Researcher: How does a small helical binder hold a surface where greasy aromatic rings lie among acidic side chains? The target is a ThyX-like thymidylate synthase.

Target sequence: MTERINVLDKGYVRYIKHMGDDLDPVNSAKVSFAKESEEFGDREARLLAFLQREEHSSVFRHSALTFEVYAPLFVARQWWKYAVASTHLEDQNGWNESSRRYVTEIPEFYVPAPNEWRSAPENRKQGSGEPLKSLDDVEWGAWRYNDYALDIRNDFAEEYGNFWTDELTELVRTSIDLYDSAMANGICAEQARLFLPAYGLYVRWRWTVSLGAVTHFLHQRLEHDAQKEIQDYARAVFDITHEHFPVCMDTIKKS

Starting binder: DFDFVIELMEEAAKYIKEEDIESLISLLEEVIERARSPSNSPKAYLLLRILIFIIKRSIKKLENR

The two are predicted to dock like this:
Amino acid sequence: MTERINVLDKGYVRYIKHMGDDLDPVNSAKVSFAKESEEFGDREARLLAFLQREEHSSVFRHSALTFEVYAPLFVARQWWKYAVASTHLEDQNGWNESSRRYVTEIPEFYVPAPNEWRSAPENRKQGSGEPLKSLDDVEWGAWRYNDYALDIRNDFAEEYGNFWTDELTELVRTSIDLYDSAMANGICAEQARLFLPAYGLYVRWRWTVSLGAVTHFLHQRLEHDAQKEIQDYARAVFDITHEHFPVCMDTIKKS
Amino acid sequence: DFDFVIELMEEAAKYIKEEDIESLISLLEEVIERARSPSNSPKAYLLLRILIFIIKRSIKKLENR
């Protein structure tokens, strides 16, 4: 059984526990009839697919899962926007440790790999477009062709993603140094964190939600136009949930 | 003044091809100083920063051979 799936450079989705199985929605729908199903067969699979397709959400509220999620804030904000009632155990403490705590948590940041940067979308105001591949968007103008100019343009194209990854890595390093220095010189932790770039900062929380709420999250966040990083987390949530509710999850995969 | 960026880029390409580490080090210092100029457009500044990145990696690559 999968306990944890790593996502991005430092994040993860971890299975904690669940309640129920594929029979729970079926038997909830049958509550007004004389007999519940004891085994899952083809008839139960068809009823489950019907309930899922017709969005009979009440029957999906009797099963639940608990996850632990470790994600950068710009992903977490997209997640929380659609979350149904959940418990956030560690989201406020992901970067702040009191002097009374036994273990101090070091802030961690998401830094895209050189090939993970994406361009602005061509026909939308927000979101992302194609992978960032080169400086072809830089207008070279009337730059005269010669062998050295061609060589350096090729180097710029190959190094563009490396440059941005290096720039963010250095920003993170400098930010952590300032954060540590501020605290060492008497600034309280809640103000010192102002030096940290917030949207890449990893946060950790517990997410306890019904099967219906997970299904809704997956319908929204597995779409090709969702934020790429939250799609990666949604695939991890799907894979863990699939181990416990395989028939429910197979209907999402088809739609 | 975009032409000066192109000239610096051409010098860098020449010294990289010739494997001339000392000229690359001198050029790096020149590009860093030129990047500090407040008269740079945002595009010129970006190109100068990328050029600095390329020159630094080229020097490191040549020193490690």

Modeller: It must bury the rings while accommodating the charges. All structures and binding changes here are computed, not measured. The binder has 65 residues, so any residue numbered above that is the target's. Its third helix lies along Phe156, Glu159 and Phe163, while its first reaches Trp140, Trp143 and Tyr148.

Researcher: What does Ile54 to Val do in the third helix?

Modeller: It scores below the starting design. Isoleucine touches Asp155, Phe156 and Glu159, whereas valine keeps only Phe156, suggesting that the extra carbon provides useful reach.

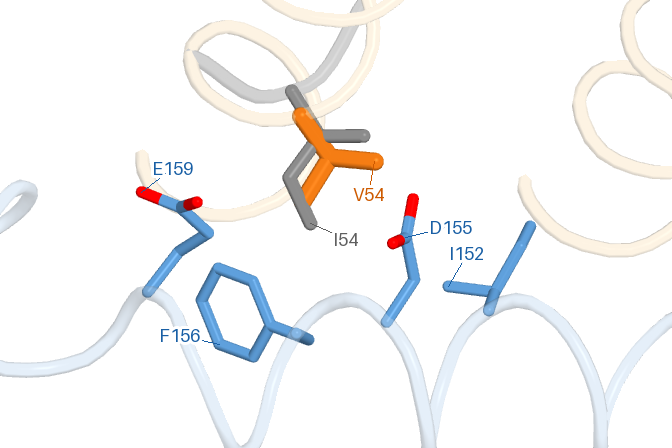
Ile54 to Val near Asp155, Phe156 and Glu159, with the old side chain gray, the new one orange and target residues blue. Throughout, dashed lines are the polar contacts of just the one model drawn; the text follows the consensus of the predictions, so the two can differ.

Researcher: And Leu51 to Glu?

Modeller: That is computed to be unfavorable. Leucine rests against Phe156, and the variant has no reliable placement, probably because a carboxylate is costly to bury against a ring.

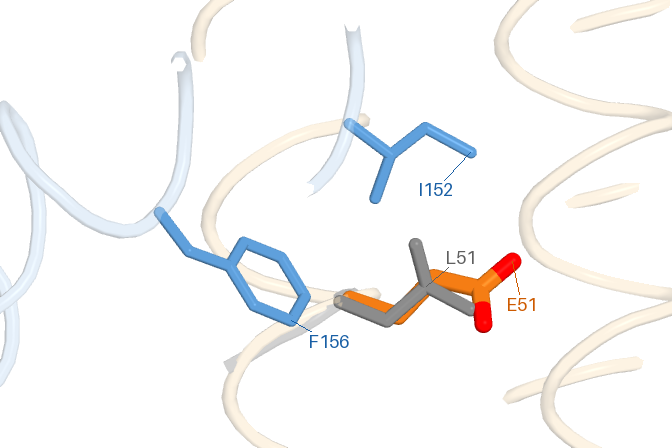
Leu51 to Glu beside Ile152 and Phe156.

Researcher: What about Ile6 to Ala with Arg49 to Met?

Modeller: The pair is predicted to be very damaging, leaving the binding geometry uncertain. Ile6 covers Trp143, while Arg49 lies against Phe163 and forms a salt bridge with Glu167. Losing either the bulk or the charge could be responsible.

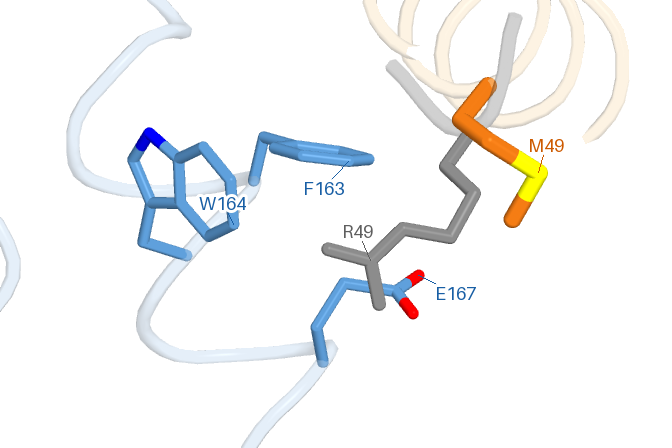
Arg49 to Met near Phe163 and Glu167.

Researcher: Suppose we combine Leu46 to Phe and Arg57 to Lys?

Modeller: This variant scores above the start and becomes the current lead. Phe46 keeps leucine's contacts with Phe163 and Trp164 and adds Val138 and Tyr160, plausibly filling an aromatic hollow better. Lys57 retains the salt bridge to Glu159 and adds one to Asp155. Either or both may contribute.

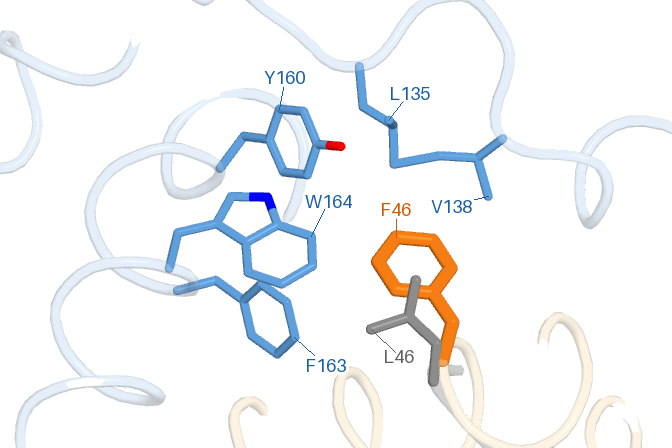
Leu46 to Phe among Val138, Tyr160, Phe163 and Trp164.

Researcher: From there, Phe46 to Tyr, Leu47 to Ala and Arg49 to Ala?

Modeller: They are expected to hurt badly, and no dependable complex emerges. Tyrosine brings a hydroxyl to a greasy site, while the alanines remove side chains touching Trp140, Phe163 and Glu167. The effects cannot be separated.

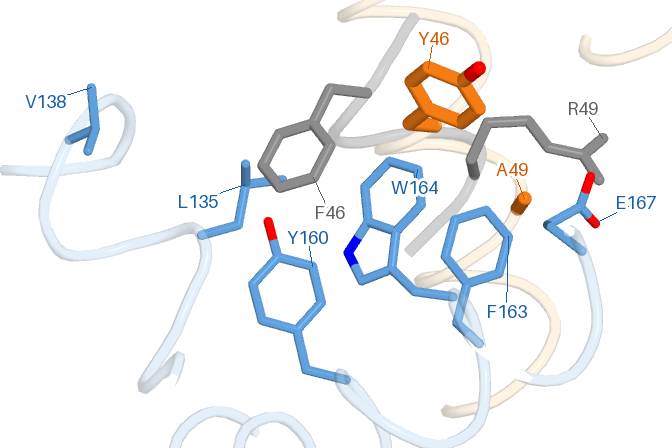
Phe46 to Tyr and Arg49 to Ala near Tyr160, Phe163, Trp164 and Glu167.

Researcher: How about Ala13 to Gln, with Phe46 back to Leu?

Modeller: That scores below the current lead. The binder shifts, and Gln13 trades alanine's contacts with Tyr148 and Ile152 for a hydrogen bond to Asp155. Leu46 gives up Val138 and Tyr160. The new bond apparently cannot repay the lost packing.

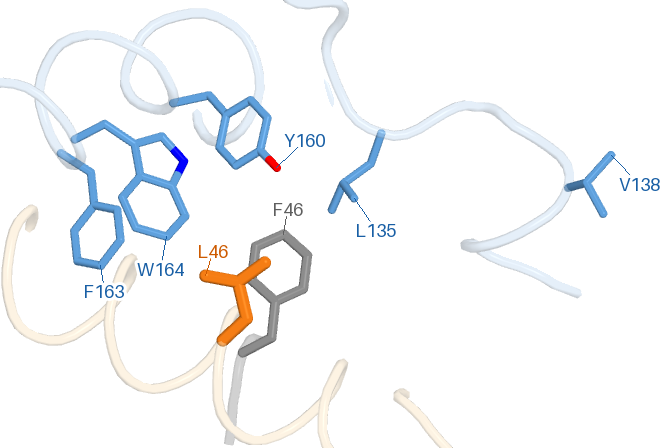
Phe46 to Leu near Val138, Tyr160, Phe163 and Trp164.

Researcher: Take Phe2 to Leu, Glu10 to Pro and Phe46 to Glu.

Modeller: The combination is computed to be highly unfavorable, with no trustworthy arrangement. Phe2 has no stable contact to lose, but proline removes Glu10's hydrogen bond to Asn146 and may disrupt the first helix. Glu46 would put a charge among aromatic rings.

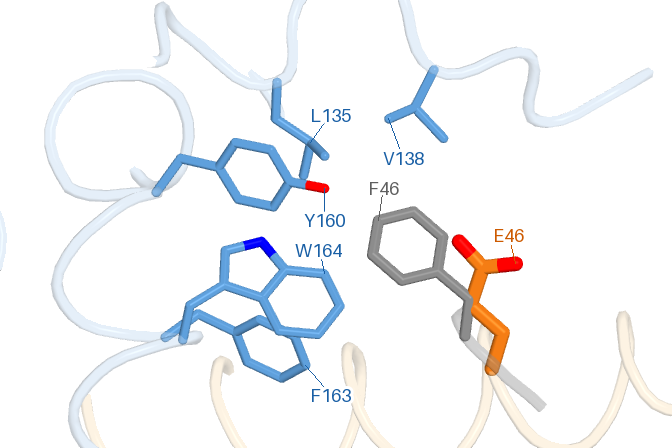
Phe46 to Glu near Tyr160, Phe163 and Trp164.

Researcher: And Phe2 to Met, Glu10 to Tyr and Ile16 to Val?

Modeller: Together they are expected to hurt. Tyr10 still touches Asn146 but loses the hydrogen bond, and Val16 loses a faint contact with Ile152. Position 2 stays off the target. The missing bond is one possible cause.

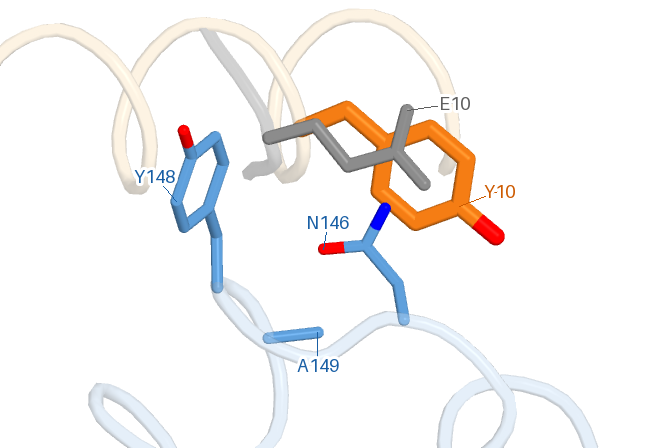
Glu10 to Tyr near Asn146 and Tyr148.

Researcher: What happens with Arg49 to Pro and Phe53 to Ile?

Modeller: The variant scores far below the current lead and cannot be placed with confidence. Proline removes the charge facing Glu167 and probably distorts the third helix. Isoleucine replaces a ring spanning Phe156, Glu159, Asn162, Phe163 and Asp166.

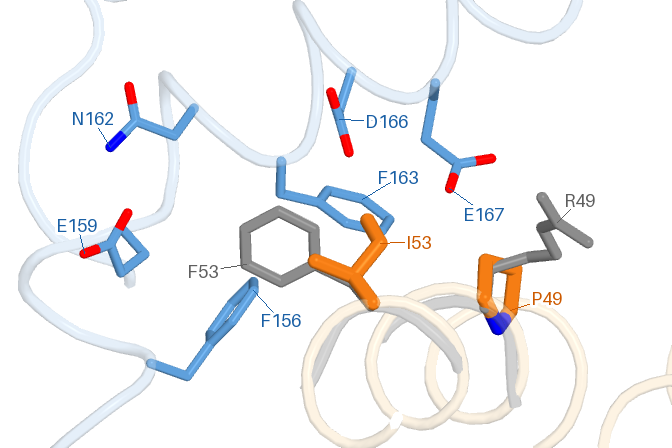
Arg49 to Pro and Phe53 to Ile, laid onto the earlier design's pose, near Phe163 and Glu167.

Researcher: What if Phe53 to Ile comes with Ile50 to Leu?

Modeller: That is predicted to be severely damaging. The binder moves, and Leu50 exchanges Trp140 for Glu159 and Tyr160 while keeping Phe156 and Phe163. Ile53 holds only Glu159 and Phe163. The reshaped helix face seems to fit poorly.

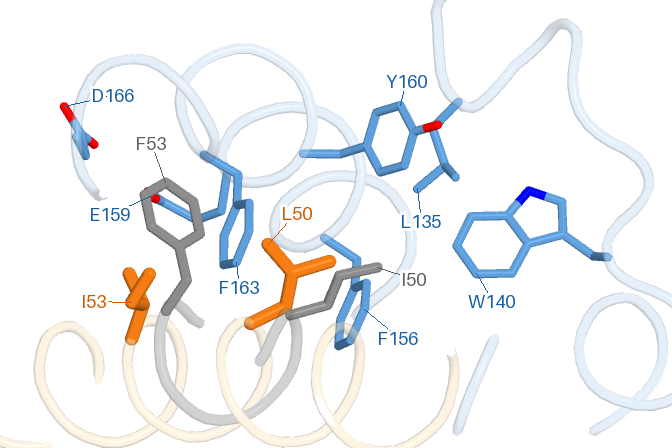
Ile50 to Leu and Phe53 to Ile near Trp140, Phe156, Glu159 and Phe163.

Researcher: Leu47 to Val, by itself?

Modeller: It is computed to be strongly unfavorable. Valine keeps leucine's contact with Trp140 and even adds Trp143, so the contacts don't explain this. Its lower helix propensity may play a part.

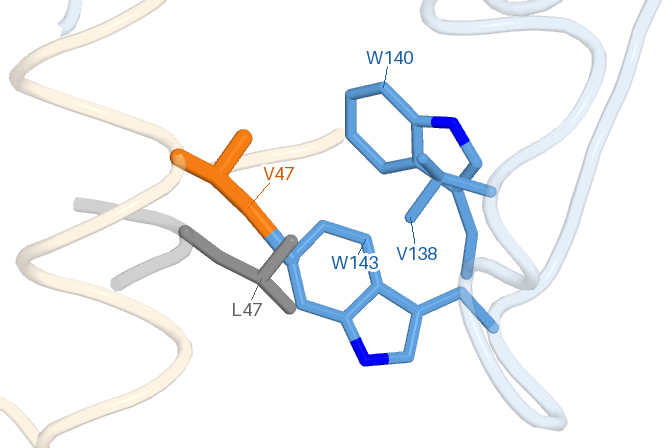
Leu47 to Val beside Trp140 and Trp143.

Researcher: How does Met9 to Arg fare in the first helix?

Modeller: It scores below the current lead. Methionine grazes Trp140 and Ile152. Arginine touches Ile152 and pairs with Asp155, but the binder shifts. Perhaps the salt bridge doesn't offset bringing a charge into this greasy spot.

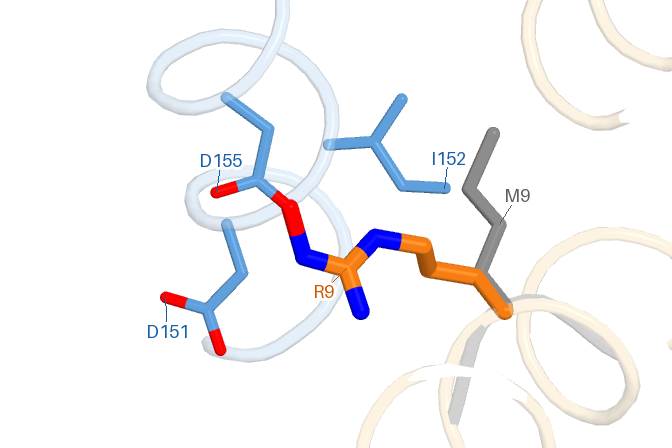
Met9 to Arg near Ile152 and Asp155, with the old binder laid onto the new pose.

Researcher: Consider Ala13 to Leu, Arg49 to Tyr and Phe53 to Leu.

Modeller: These are expected to hurt greatly, and the docking becomes uncertain. Leu13 may crowd Tyr148 and Ile152, Tyr49 cannot form a salt bridge with Glu167, and Leu53 lacks the broad ring. No single culprit can be named.

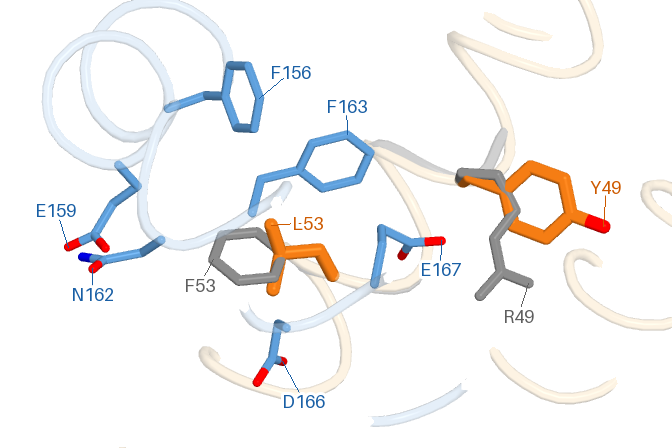
Arg49 to Tyr and Phe53 to Leu, laid onto the earlier design's pose, near Phe163 and Glu167.

Researcher: What about Phe46 to Trp?

Modeller: The prediction is that it is very damaging. Tryptophan touches Leu135 and Trp164 but loses Val138, Tyr160 and Phe163. The double ring is probably too large to sit where phenylalanine does.

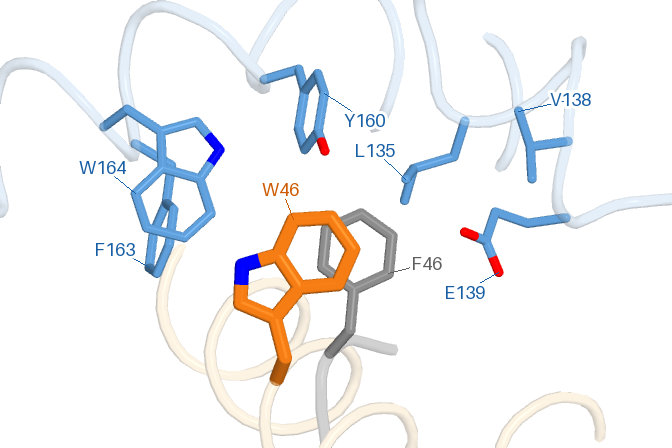
Phe46 to Trp among Leu135, Tyr160, Phe163 and Trp164.

Researcher: And Phe53 to Ile alone?

Modeller: It is computed to be unfavorable. Isoleucine retains Glu159 and Phe163 but misses Phe156, Asn162 and Asp166. Other binder residues gain contacts, apparently without making up for the ring's coverage.

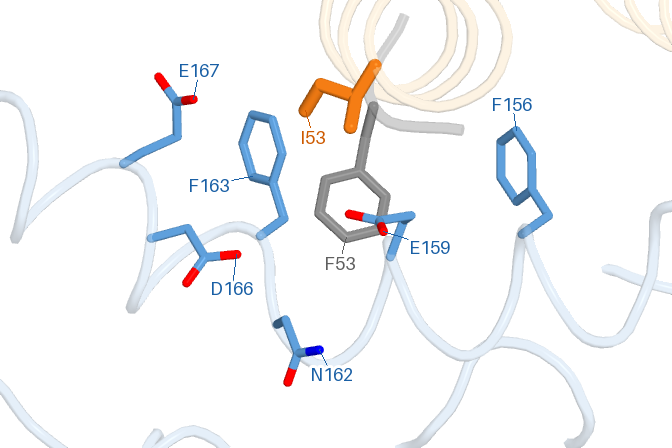
Phe53 to Ile near Phe156, Asn162, Phe163 and Asp166.

Researcher: What of Glu10 to Met, Ala13 to Ser and Lys14 to Ile?

Modeller: That variant scores far below the current lead, with no convincing bound position. Methionine cannot reproduce the hydrogen bond to Asn146, serine brings a hydroxyl toward Tyr148 and Ile152, and isoleucine replaces a lysine that brushes Tyr148. Any could contribute.

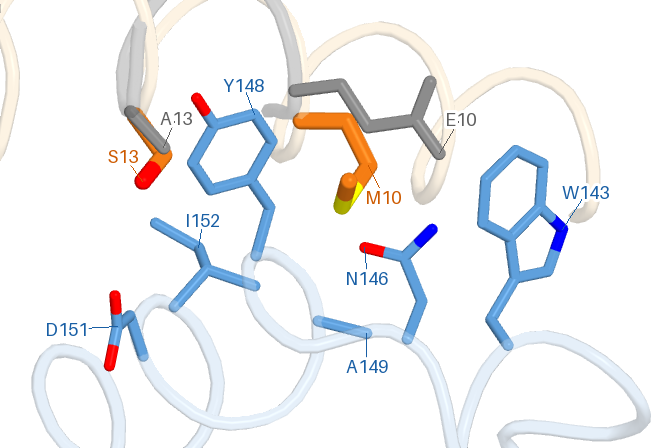
Glu10 to Met and Ala13 to Ser near Asn146, Tyr148 and Ile152.

Researcher: What does Asp3 to Pro do?

Modeller: It is predicted to be advantageous and joins the current lead. Neither residue holds a lasting contact with the target, so the interface offers no explanation. Proline often suits a helix's first turn and might stabilize it.

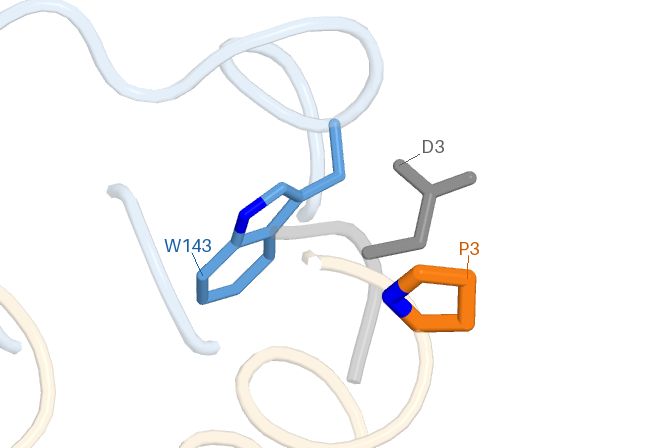
Asp3 to Pro, shown with Trp143.

Researcher: And Phe2 to Met, Ile16 to Lys and Ile50 to Met?

Modeller: They are expected to help, and all are kept. The binder shifts, Met2 comes just within reach of Glu139, and position 16, previously clear of the target, forms a salt bridge with Asp155. Where Ile50 touches only Phe163 in the current lead, flexible Met50 also reaches Phe156 and Glu159. The credit belongs to the set.

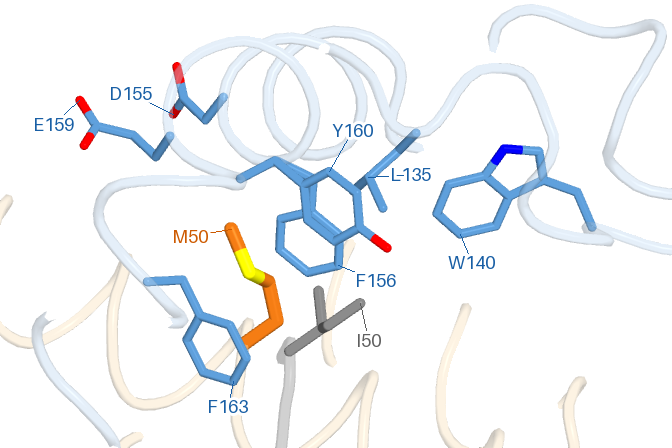
Ile50 to Met near Phe156, Glu159 and Phe163.

Researcher: Which design is best overall?

Modeller: This one, which scores far above the start and has a confidently predicted interface. It carries Met2, Pro3, Lys16, Phe46, Met50 and Lys57.

Final binder: DMPFVIELMEEAAKYKKEEDIESLISLLEEVIERARSPSNSPKAYFLLRMLIFIIKKSIKKLENR

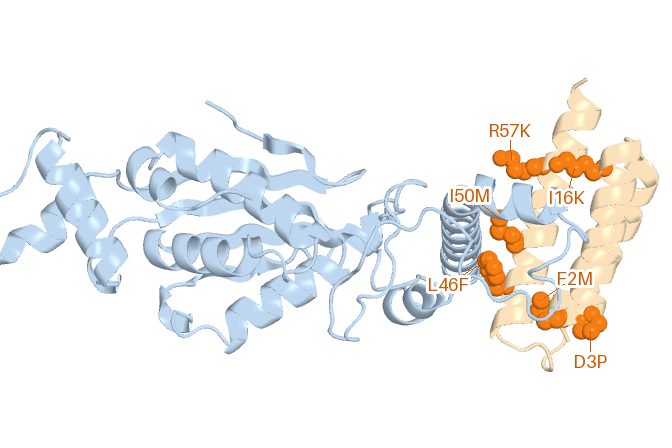
The final complex, with the target pale blue, the binder pale orange and side chains that differ from the start as orange spheres.

Researcher: So what does this target want from a binder?

Modeller: The predictions favor a closely fitted hydrophobic face on the third helix: Phe46 against Tyr160, Phe163 and Trp164, Phe53 across Phe163, and Leu47, Met50, Leu51 and Ile54 around Phe156. The first helix adds nonpolar contacts, with Ile6 on Trp143 and Met9 and Ala13 on Ile152. At the rim, the favored design sets positive charges against acids: Lys16 with Asp155, Lys43 with Glu139, Arg49 with Glu167 and Lys57 with Glu159. Every variant replacing Arg49 scores far lower, though each also carries other mutations.

The predictions argue against charges at positions 9 and 51, smaller side chains at 47, 53 and 54, tryptophan at 46 and, more tentatively, proline in mid-helix. They favor salt bridges that surround the hydrophobic packing and leave it intact.